# Fitting a minibinder to a DUF3846 domain-containing protein

This site on a DUF3846 domain-containing protein poses a mixed chemical problem. A helix displays valine, leucine and isoleucine among polar and charged residues, while a nearby strand offers backbone groups and an aspartate. A binder must cover nonpolar surface while compensating any polar groups it takes out of water.

Target sequence: MGHTPGALLITPEADIVPIDLPANSHERLTVMRSVIRCARVDVVALTSQMDMWLDDEGIYNHPVNKLASLLAVRFGFTHQPYHGPVLLTGGADNDGETVPLTKDKIVALLTSITDLL

Starting 92-residue minibinder: MTRREREDDLAFEIAQQMLVIARAMMEEARRIAGDPERQRELAELRRRLQELKDEFKRRLKGEDGEDGPTYEEILEDVRELLRELEEFKRRR

This is the structural model for those sequences.
């Protein structure tokens, strides 16, 4: 059995990459900035249990992410396109720390993404 | 490894492989846009992917019939579809 990663990266090139985020908050933020390619992250709470992280200045730094934008529409976010790589994670725990996606959430996301292609 | 853990791993693998196939089909559809016969062949492969997706979704919901495929059987069919897509891509 392999380790199930707790996050899913979607790039503007339509690459879909499982990401294993560190438990340590500082290390986790460093990884997030690296995979999103940004200095400052922003978050869109798609549900109470799922966050979408992206470049705070993505409109200036990155192309539109069509796949992520279409996915966001399925969660009711219909008024703006999203830019750049996006990272899907679980929501926040009681201490405000990012929770990894559970395996069933990752399977559901991959299946939904497959439906958009 | 428990049965639940094994099934979770299989479900994850199936979802990943279906995504690989769907992306490859999208790329191939662009390559063959001017070839109606090849488009029809690709559409048949897409129909088969849709059937597998529907069965997988039923199993995830616990709505599969007693005689429905196991996760192992779905994965084998997904892998065979990928092999057929790769063969399709090699034909010119």

From binder helix 1, F12 and A15 rest against target V107 and L110, and L19 meets target I16. From helix 2, F56 and L60 also reach target V107. Salt bridges join binder D9 to target K103, binder R23 to target D15, and binder K53 and K57 to target D115.

All structures and binding effects here are computed, not measured. Each step tests a mutation against the parent sequence, the best design so far, and only improvements are carried forward.

## Step 1: D9Y

Problem: What happens when D9Y puts an aromatic ring on binder helix 1?

Solution: Predicted binding is far weaker. The aspartate forms a salt bridge with target K103, whereas tyrosine rests against target M1. Contact with the chain's tip is probably poor compensation for a charge pair.

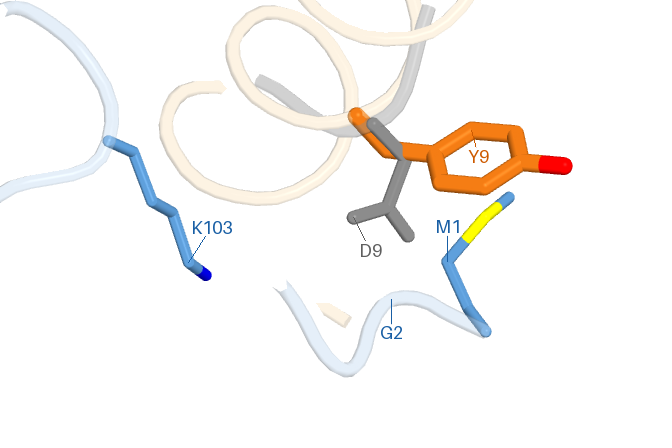
D9Y near target M1, G2 and K103, with the old side chain gray, the new one orange and target residues blue. Each close-up shows one of several predicted models, with close polar atoms joined by dashes; the text follows the consensus of the predictions, so the two can differ.

## Step 2: A11W

Problem: How does helix 1 respond to the added bulk of A11W?

Solution: The mutation is expected to hurt greatly. Alanine only grazes target V107, and the tryptophan variant cannot be placed reliably. Crowding is plausible, but there are no dependable contacts to confirm it.

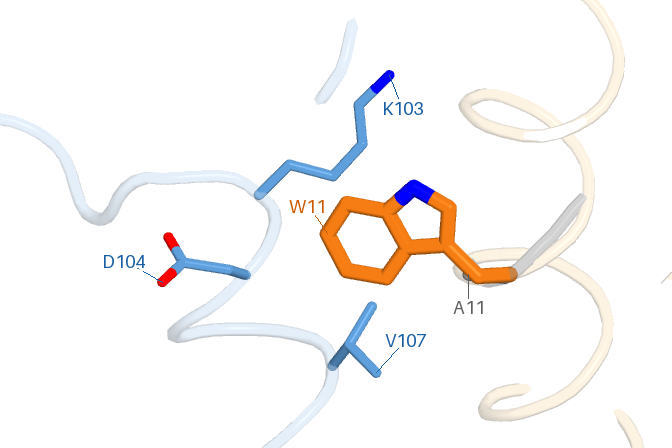
A11W laid onto the parent's pose, beside target K103, D104 and V107.

## Step 3: F56I

Problem: F56I trades a ring for a branched chain on helix 2. Does shape matter?

Solution: Modelled binding becomes much weaker. Phenylalanine leans on target V107, while isoleucine finds no lasting contact. Both are hydrophobic, so the ring's reach or shape seems important.

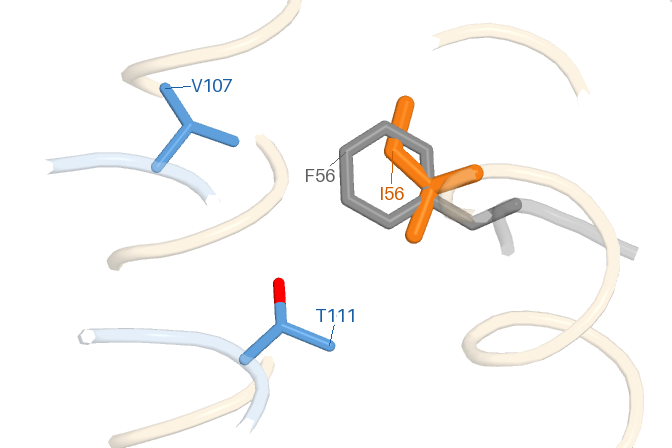
F56I beside target V107 and T111.

## Step 4: D9I

Problem: What does D9I do by making this helix 1 position aliphatic?

Solution: It is predicted to hurt badly. Isoleucine touches target G2, but a hydrocarbon cannot replace the salt bridge to target K103.

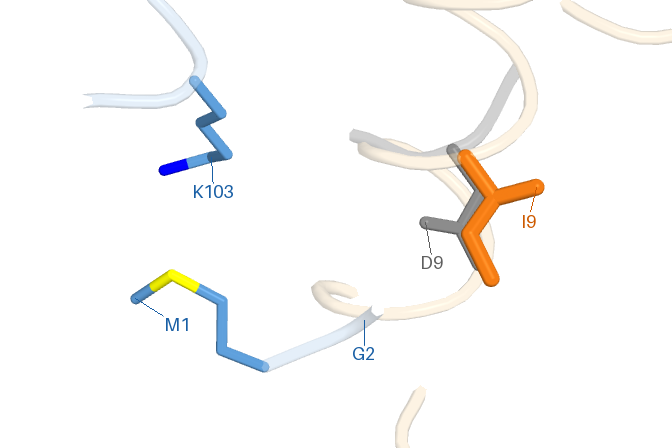
D9I with target M1, G2 and K103.

## Step 5: D9T

Problem: How does a small, neutral, polar residue fare in D9T?

Solution: Predicted binding is weaker. Threonine gives up the salt bridge and has no consistent partner. The binder shifts, gaining contacts that include a hydrogen bond from Q16 to the target I16 backbone, but losing others, including the one from R23 to the target A14 backbone. Polarity alone apparently cannot stand in for charge.

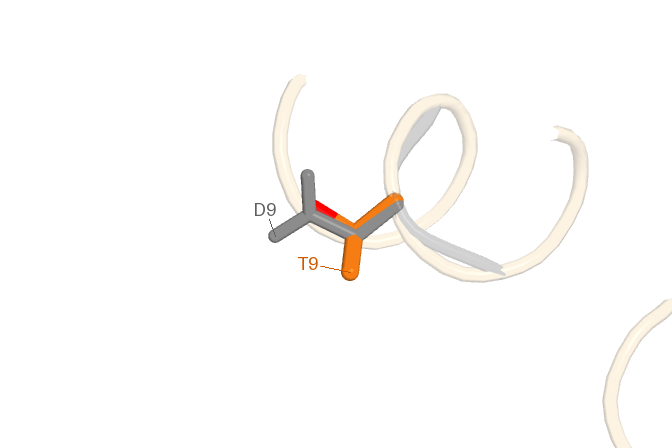
D9T with the old binder laid onto the new pose and no target residue close enough to draw.

## Step 6: D8Y

Problem: What follows when D8Y replaces the neighbouring aspartate on helix 1?

Solution: Predicted binding is about the same, so the parent sequence stays. Position 8 exchanges target K103 for I106 as the binder moves. Binder F12 gains target L8 and I16 but leaves I106, and binder D9 loses its salt bridge. Gains and losses may cancel.

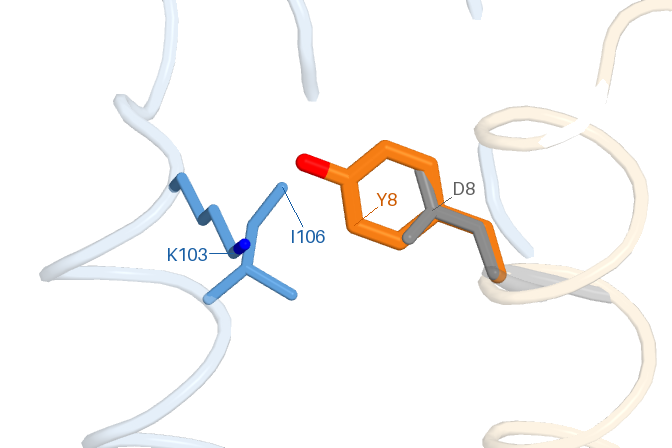
D8Y near target K103 and I106, with the old binder laid onto the new pose.

## Step 7: L60N

Problem: L60N introduces an amide on helix 2. What is the effect?

Solution: This is expected to hurt. Leucine sits against target V107, which asparagine hardly reaches. Valine's side chain offers no hydrogen bonds, so it likely prefers a nonpolar neighbour.

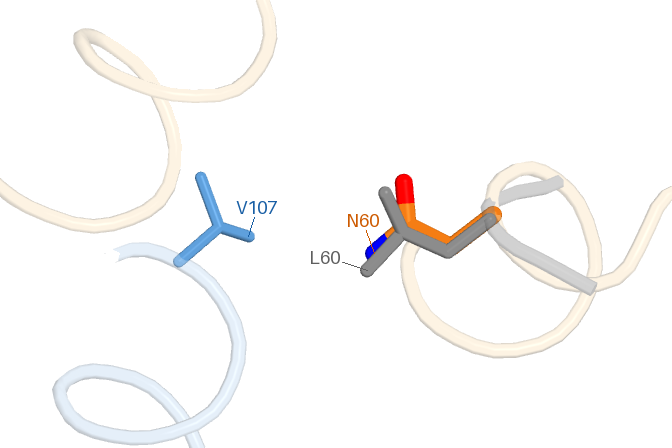
L60N beside target V107.

## Step 8: A22R

Problem: What comes of adding a long, positive side chain to helix 1 with A22R?

Solution: Computed binding is weaker. Arginine keeps alanine's contact with target L117 and hydrogen-bonds to the target L116 backbone. However, the binder shifts, separating its D8 and D9 from target K103 and bringing its positive R4 near that lysine. These distant costs may outweigh the gains.

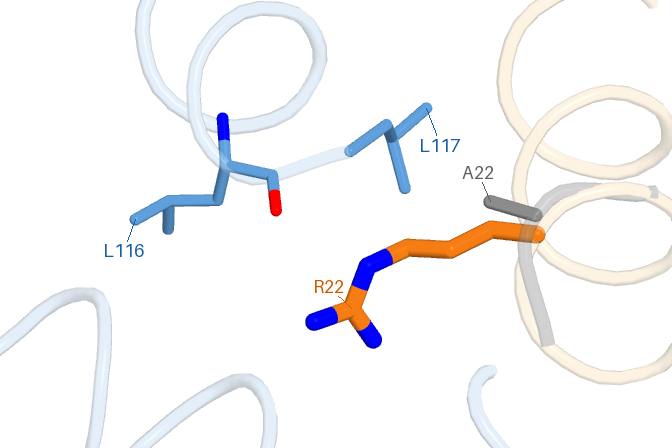
A22R near target L116 and L117, with the old binder laid onto the new pose.

## Step 9: R23K

Problem: R23K keeps a positive charge on helix 1. Does the exchange matter?

Solution: Predicted binding is stronger, and R23K joins the parent sequence. Lysine preserves both the hydrogen bond to the target A14 backbone and the salt bridge to target D15, and also nestles against A14. Its slimmer tip may fit this strand better.

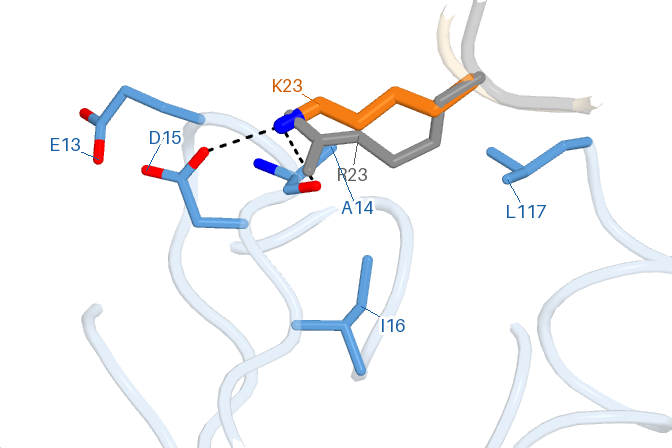
R23K among target E13, A14, D15, I16 and L117.

## Step 10: D9W

Problem: How does the new parent sequence take tryptophan on helix 1 through D9W?

Solution: Much weaker binding is predicted. Contact with target M1 replaces the bridge to target K103, and binder F12 loses target V107. Every replacement tried here removes the charge and does worse, suggesting that aspartate's charge is what counts.

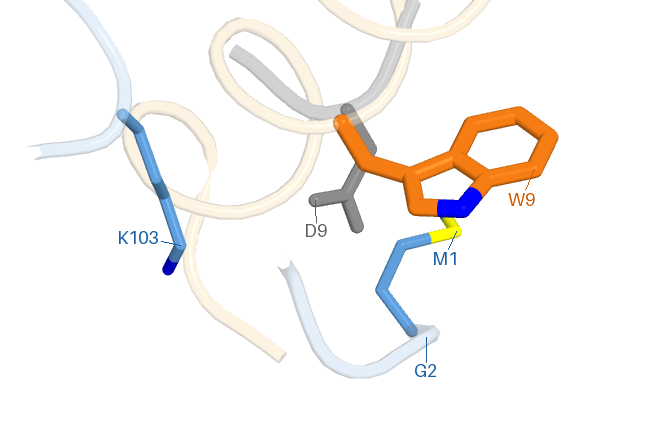
D9W near target M1, G2 and K103.

## Step 11: K57R

Problem: What does swapping lysine for arginine do on helix 2, in K57R?

Solution: The swap is expected to hurt. Both residues touch target T111 and pair with target D115, so local contacts offer no explanation. Farther away, binder K23 loses its packing against target A14, which might contribute.

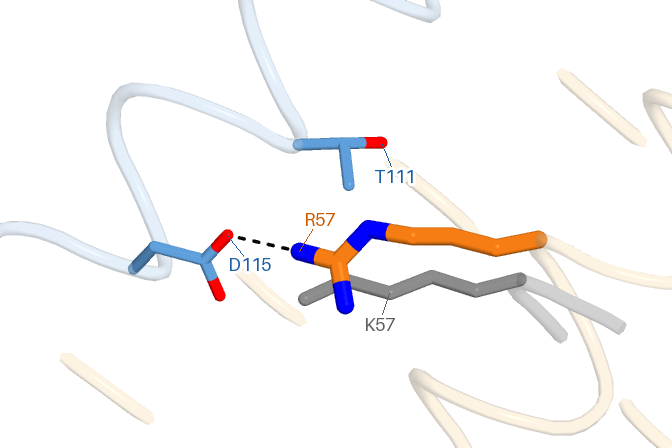
K57R beside target T111 and D115.

## Step 12: F12Y

Problem: F12Y adds a hydroxyl to a ring on helix 1. How does binding respond?

Solution: The mutation is predicted to help and is carried forward with R23K. The ring still meets target K103, I106, V107 and L110, but exchanges target P5 for T4. Threonine may suit the more polar ring, although no new hydrogen bond appears. The gain comes despite binder K23 losing its packing against target A14.

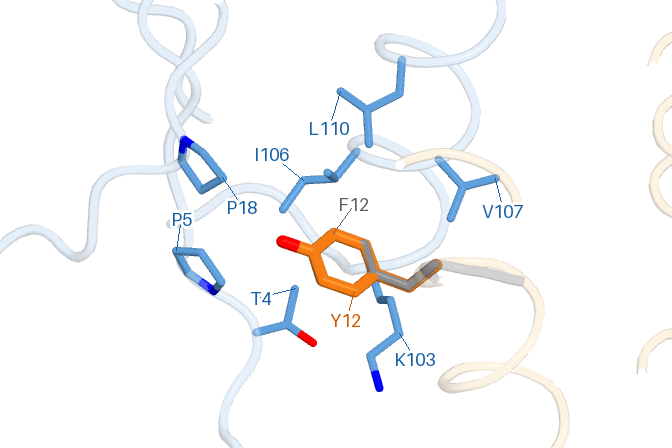
F12Y among target T4, P5, K103, I106, V107 and L110.

## Step 13: F56Y

Problem: What does the same added hydroxyl do on helix 2, in F56Y?

Solution: Here predicted binding is far weaker. Phenylalanine rests on target V107, but tyrosine only skims it and target T111. Binder Y12 also loses target T4, though binder L19 gains target T114. Together with F56I, this suggests a snug space suited to a nonpolar ring.

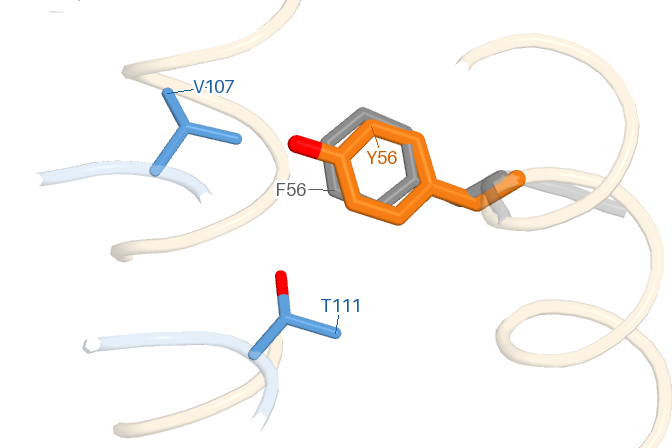
F56Y with target V107 and T111.

## Step 14: K53R

Problem: How does a larger positive group fare on helix 2 with K53R?

Solution: Modelled binding is weaker. Arginine retains lysine's contact with target T114 and salt bridge to target D115, and adds packing against D115. The contacts do not explain the decline.

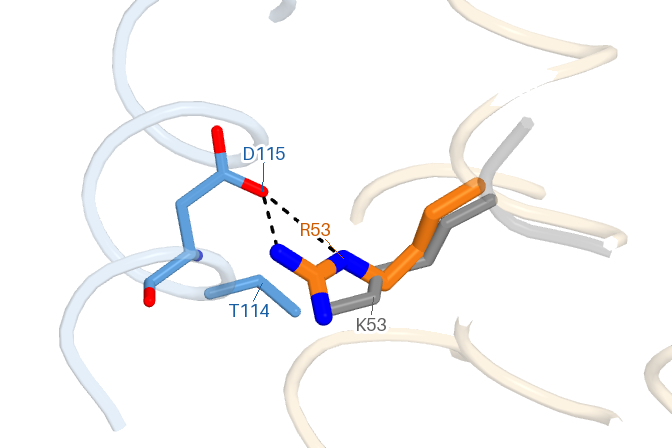
K53R beside target T114 and D115.

## Step 15: Q16F

Problem: Q16F replaces an amide with an aromatic ring on helix 1. What changes?

Solution: Predicted binding is essentially unchanged, and the parent sequence keeps Q16. Phenylalanine settles against target P18 and L110, which glutamine only brushes. Binder L19 and K23 gain contacts too, but binder Y12 loses target V107, perhaps offsetting them.

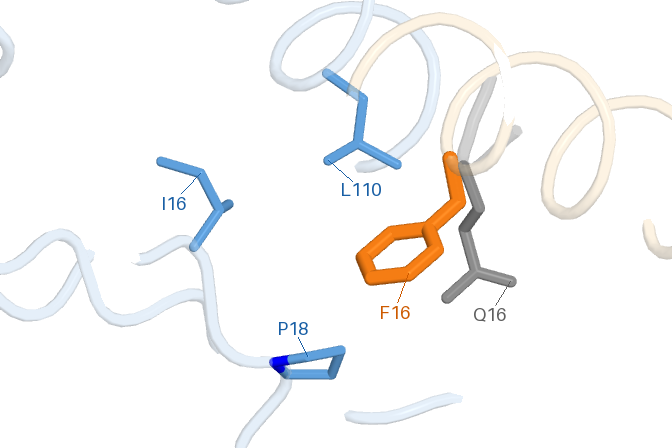
Q16F near target I16, P18 and L110.

## Step 16: K53N

Problem: What happens when K53N makes this helix 2 residue short and neutral?

Solution: Stronger binding is predicted, so K53N joins R23K and F12Y. Asparagine still touches target T114, replaces the salt bridge to target D115 with a hydrogen bond, and adds another to the target T111 backbone. Binder L19 and A22 gain target I113 and T114, respectively. A short amide may fit more closely than lysine or arginine, enough to offset binder M26 leaving target L117 and binder D54 approaching the like-charged target D115.

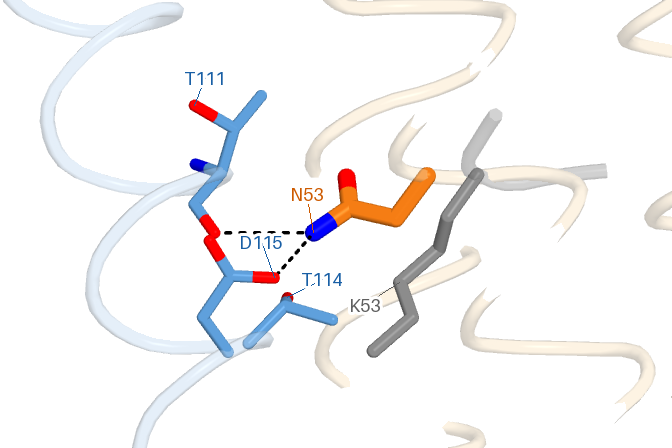
K53N with target T111, T114 and D115.

## Step 17: M18H

Problem: M18H puts a polar ring on helix 1. What is the result?

Solution: It is expected to hurt. Methionine and histidine both make only glancing contact with target T114. Binder A22 loses its contact with that threonine, so the cost may be indirect.

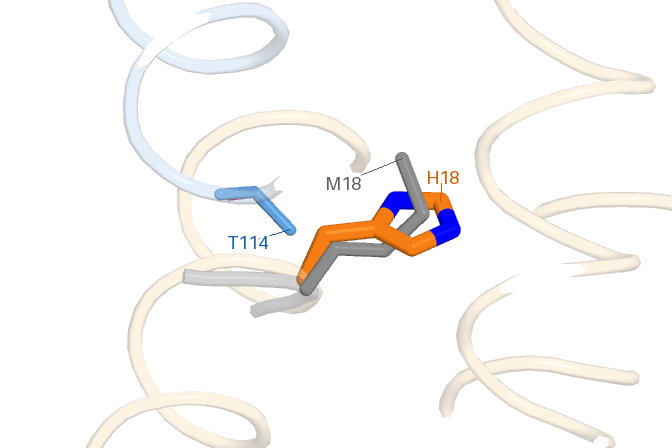
M18H beside target T114.

## Step 18: A15L

Problem: What does A15L do by enlarging a nonpolar side chain on helix 1?

Solution: Predicted binding weakens sharply. Alanine lies against target V107 and L110, while the leucine variant yields no trustworthy arrangement. There may be room for little more than a methyl group.

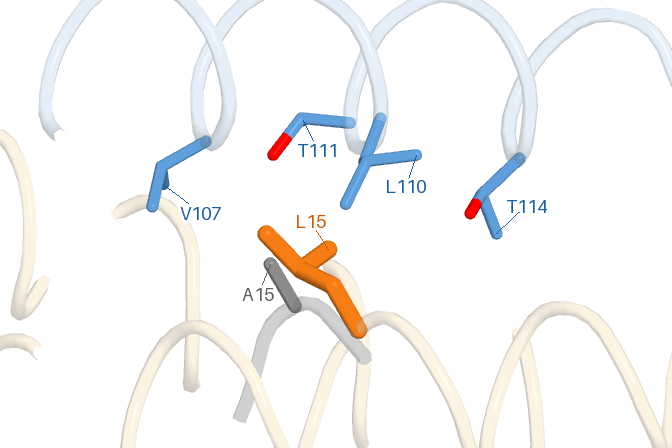
A15L near target V107, L110, T111 and T114.

## The resulting design

The best design is F12Y/R23K/K53N. Its predicted binding is far stronger than the starting design's, and its interface is modelled with confidence.

Final sequence: MTRREREDDLAYEIAQQMLVIAKAMMEEARRIAGDPERQRELAELRRRLQELNDEFKRRLKGEDGEDGPTYEEILEDVRELLRELEEFKRRR

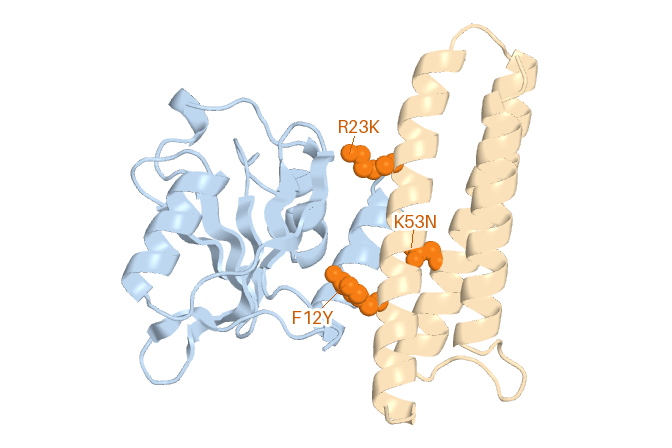
The final complex, with the target pale blue, the binder pale orange and the F12Y/R23K/K53N side chains as orange spheres.

## What this target wants from a binder

The predictions favor a closely fitted nonpolar centre around target V107, built from binder Y12, a small A15, an unsubstituted ring at F56 and a hydrophobic L60. Binder L19 and A22 extend this surface toward target I16, I113, T114 and L117.

Around that centre, they favor specific polar partners: aspartate at binder position 9 for target K103, lysine at 23 for target D15 and the A14 backbone, asparagine at 53 for the target T111 backbone and D115, and lysine at 57 for target D115.

They argue against removing the charge at binder position 9, placing bulky residues at 11, 15 or 22, replacing F56 with isoleucine or tyrosine, and introducing histidine at 18 or asparagine at 60. Arginine fares worse than lysine at 23, 53 and 57, so matching charge is only part of the task. Added aromatic rings at 8 and 16 bring no clear predicted benefit, which suggests weighing each new contact against what the rest of the interface gives up.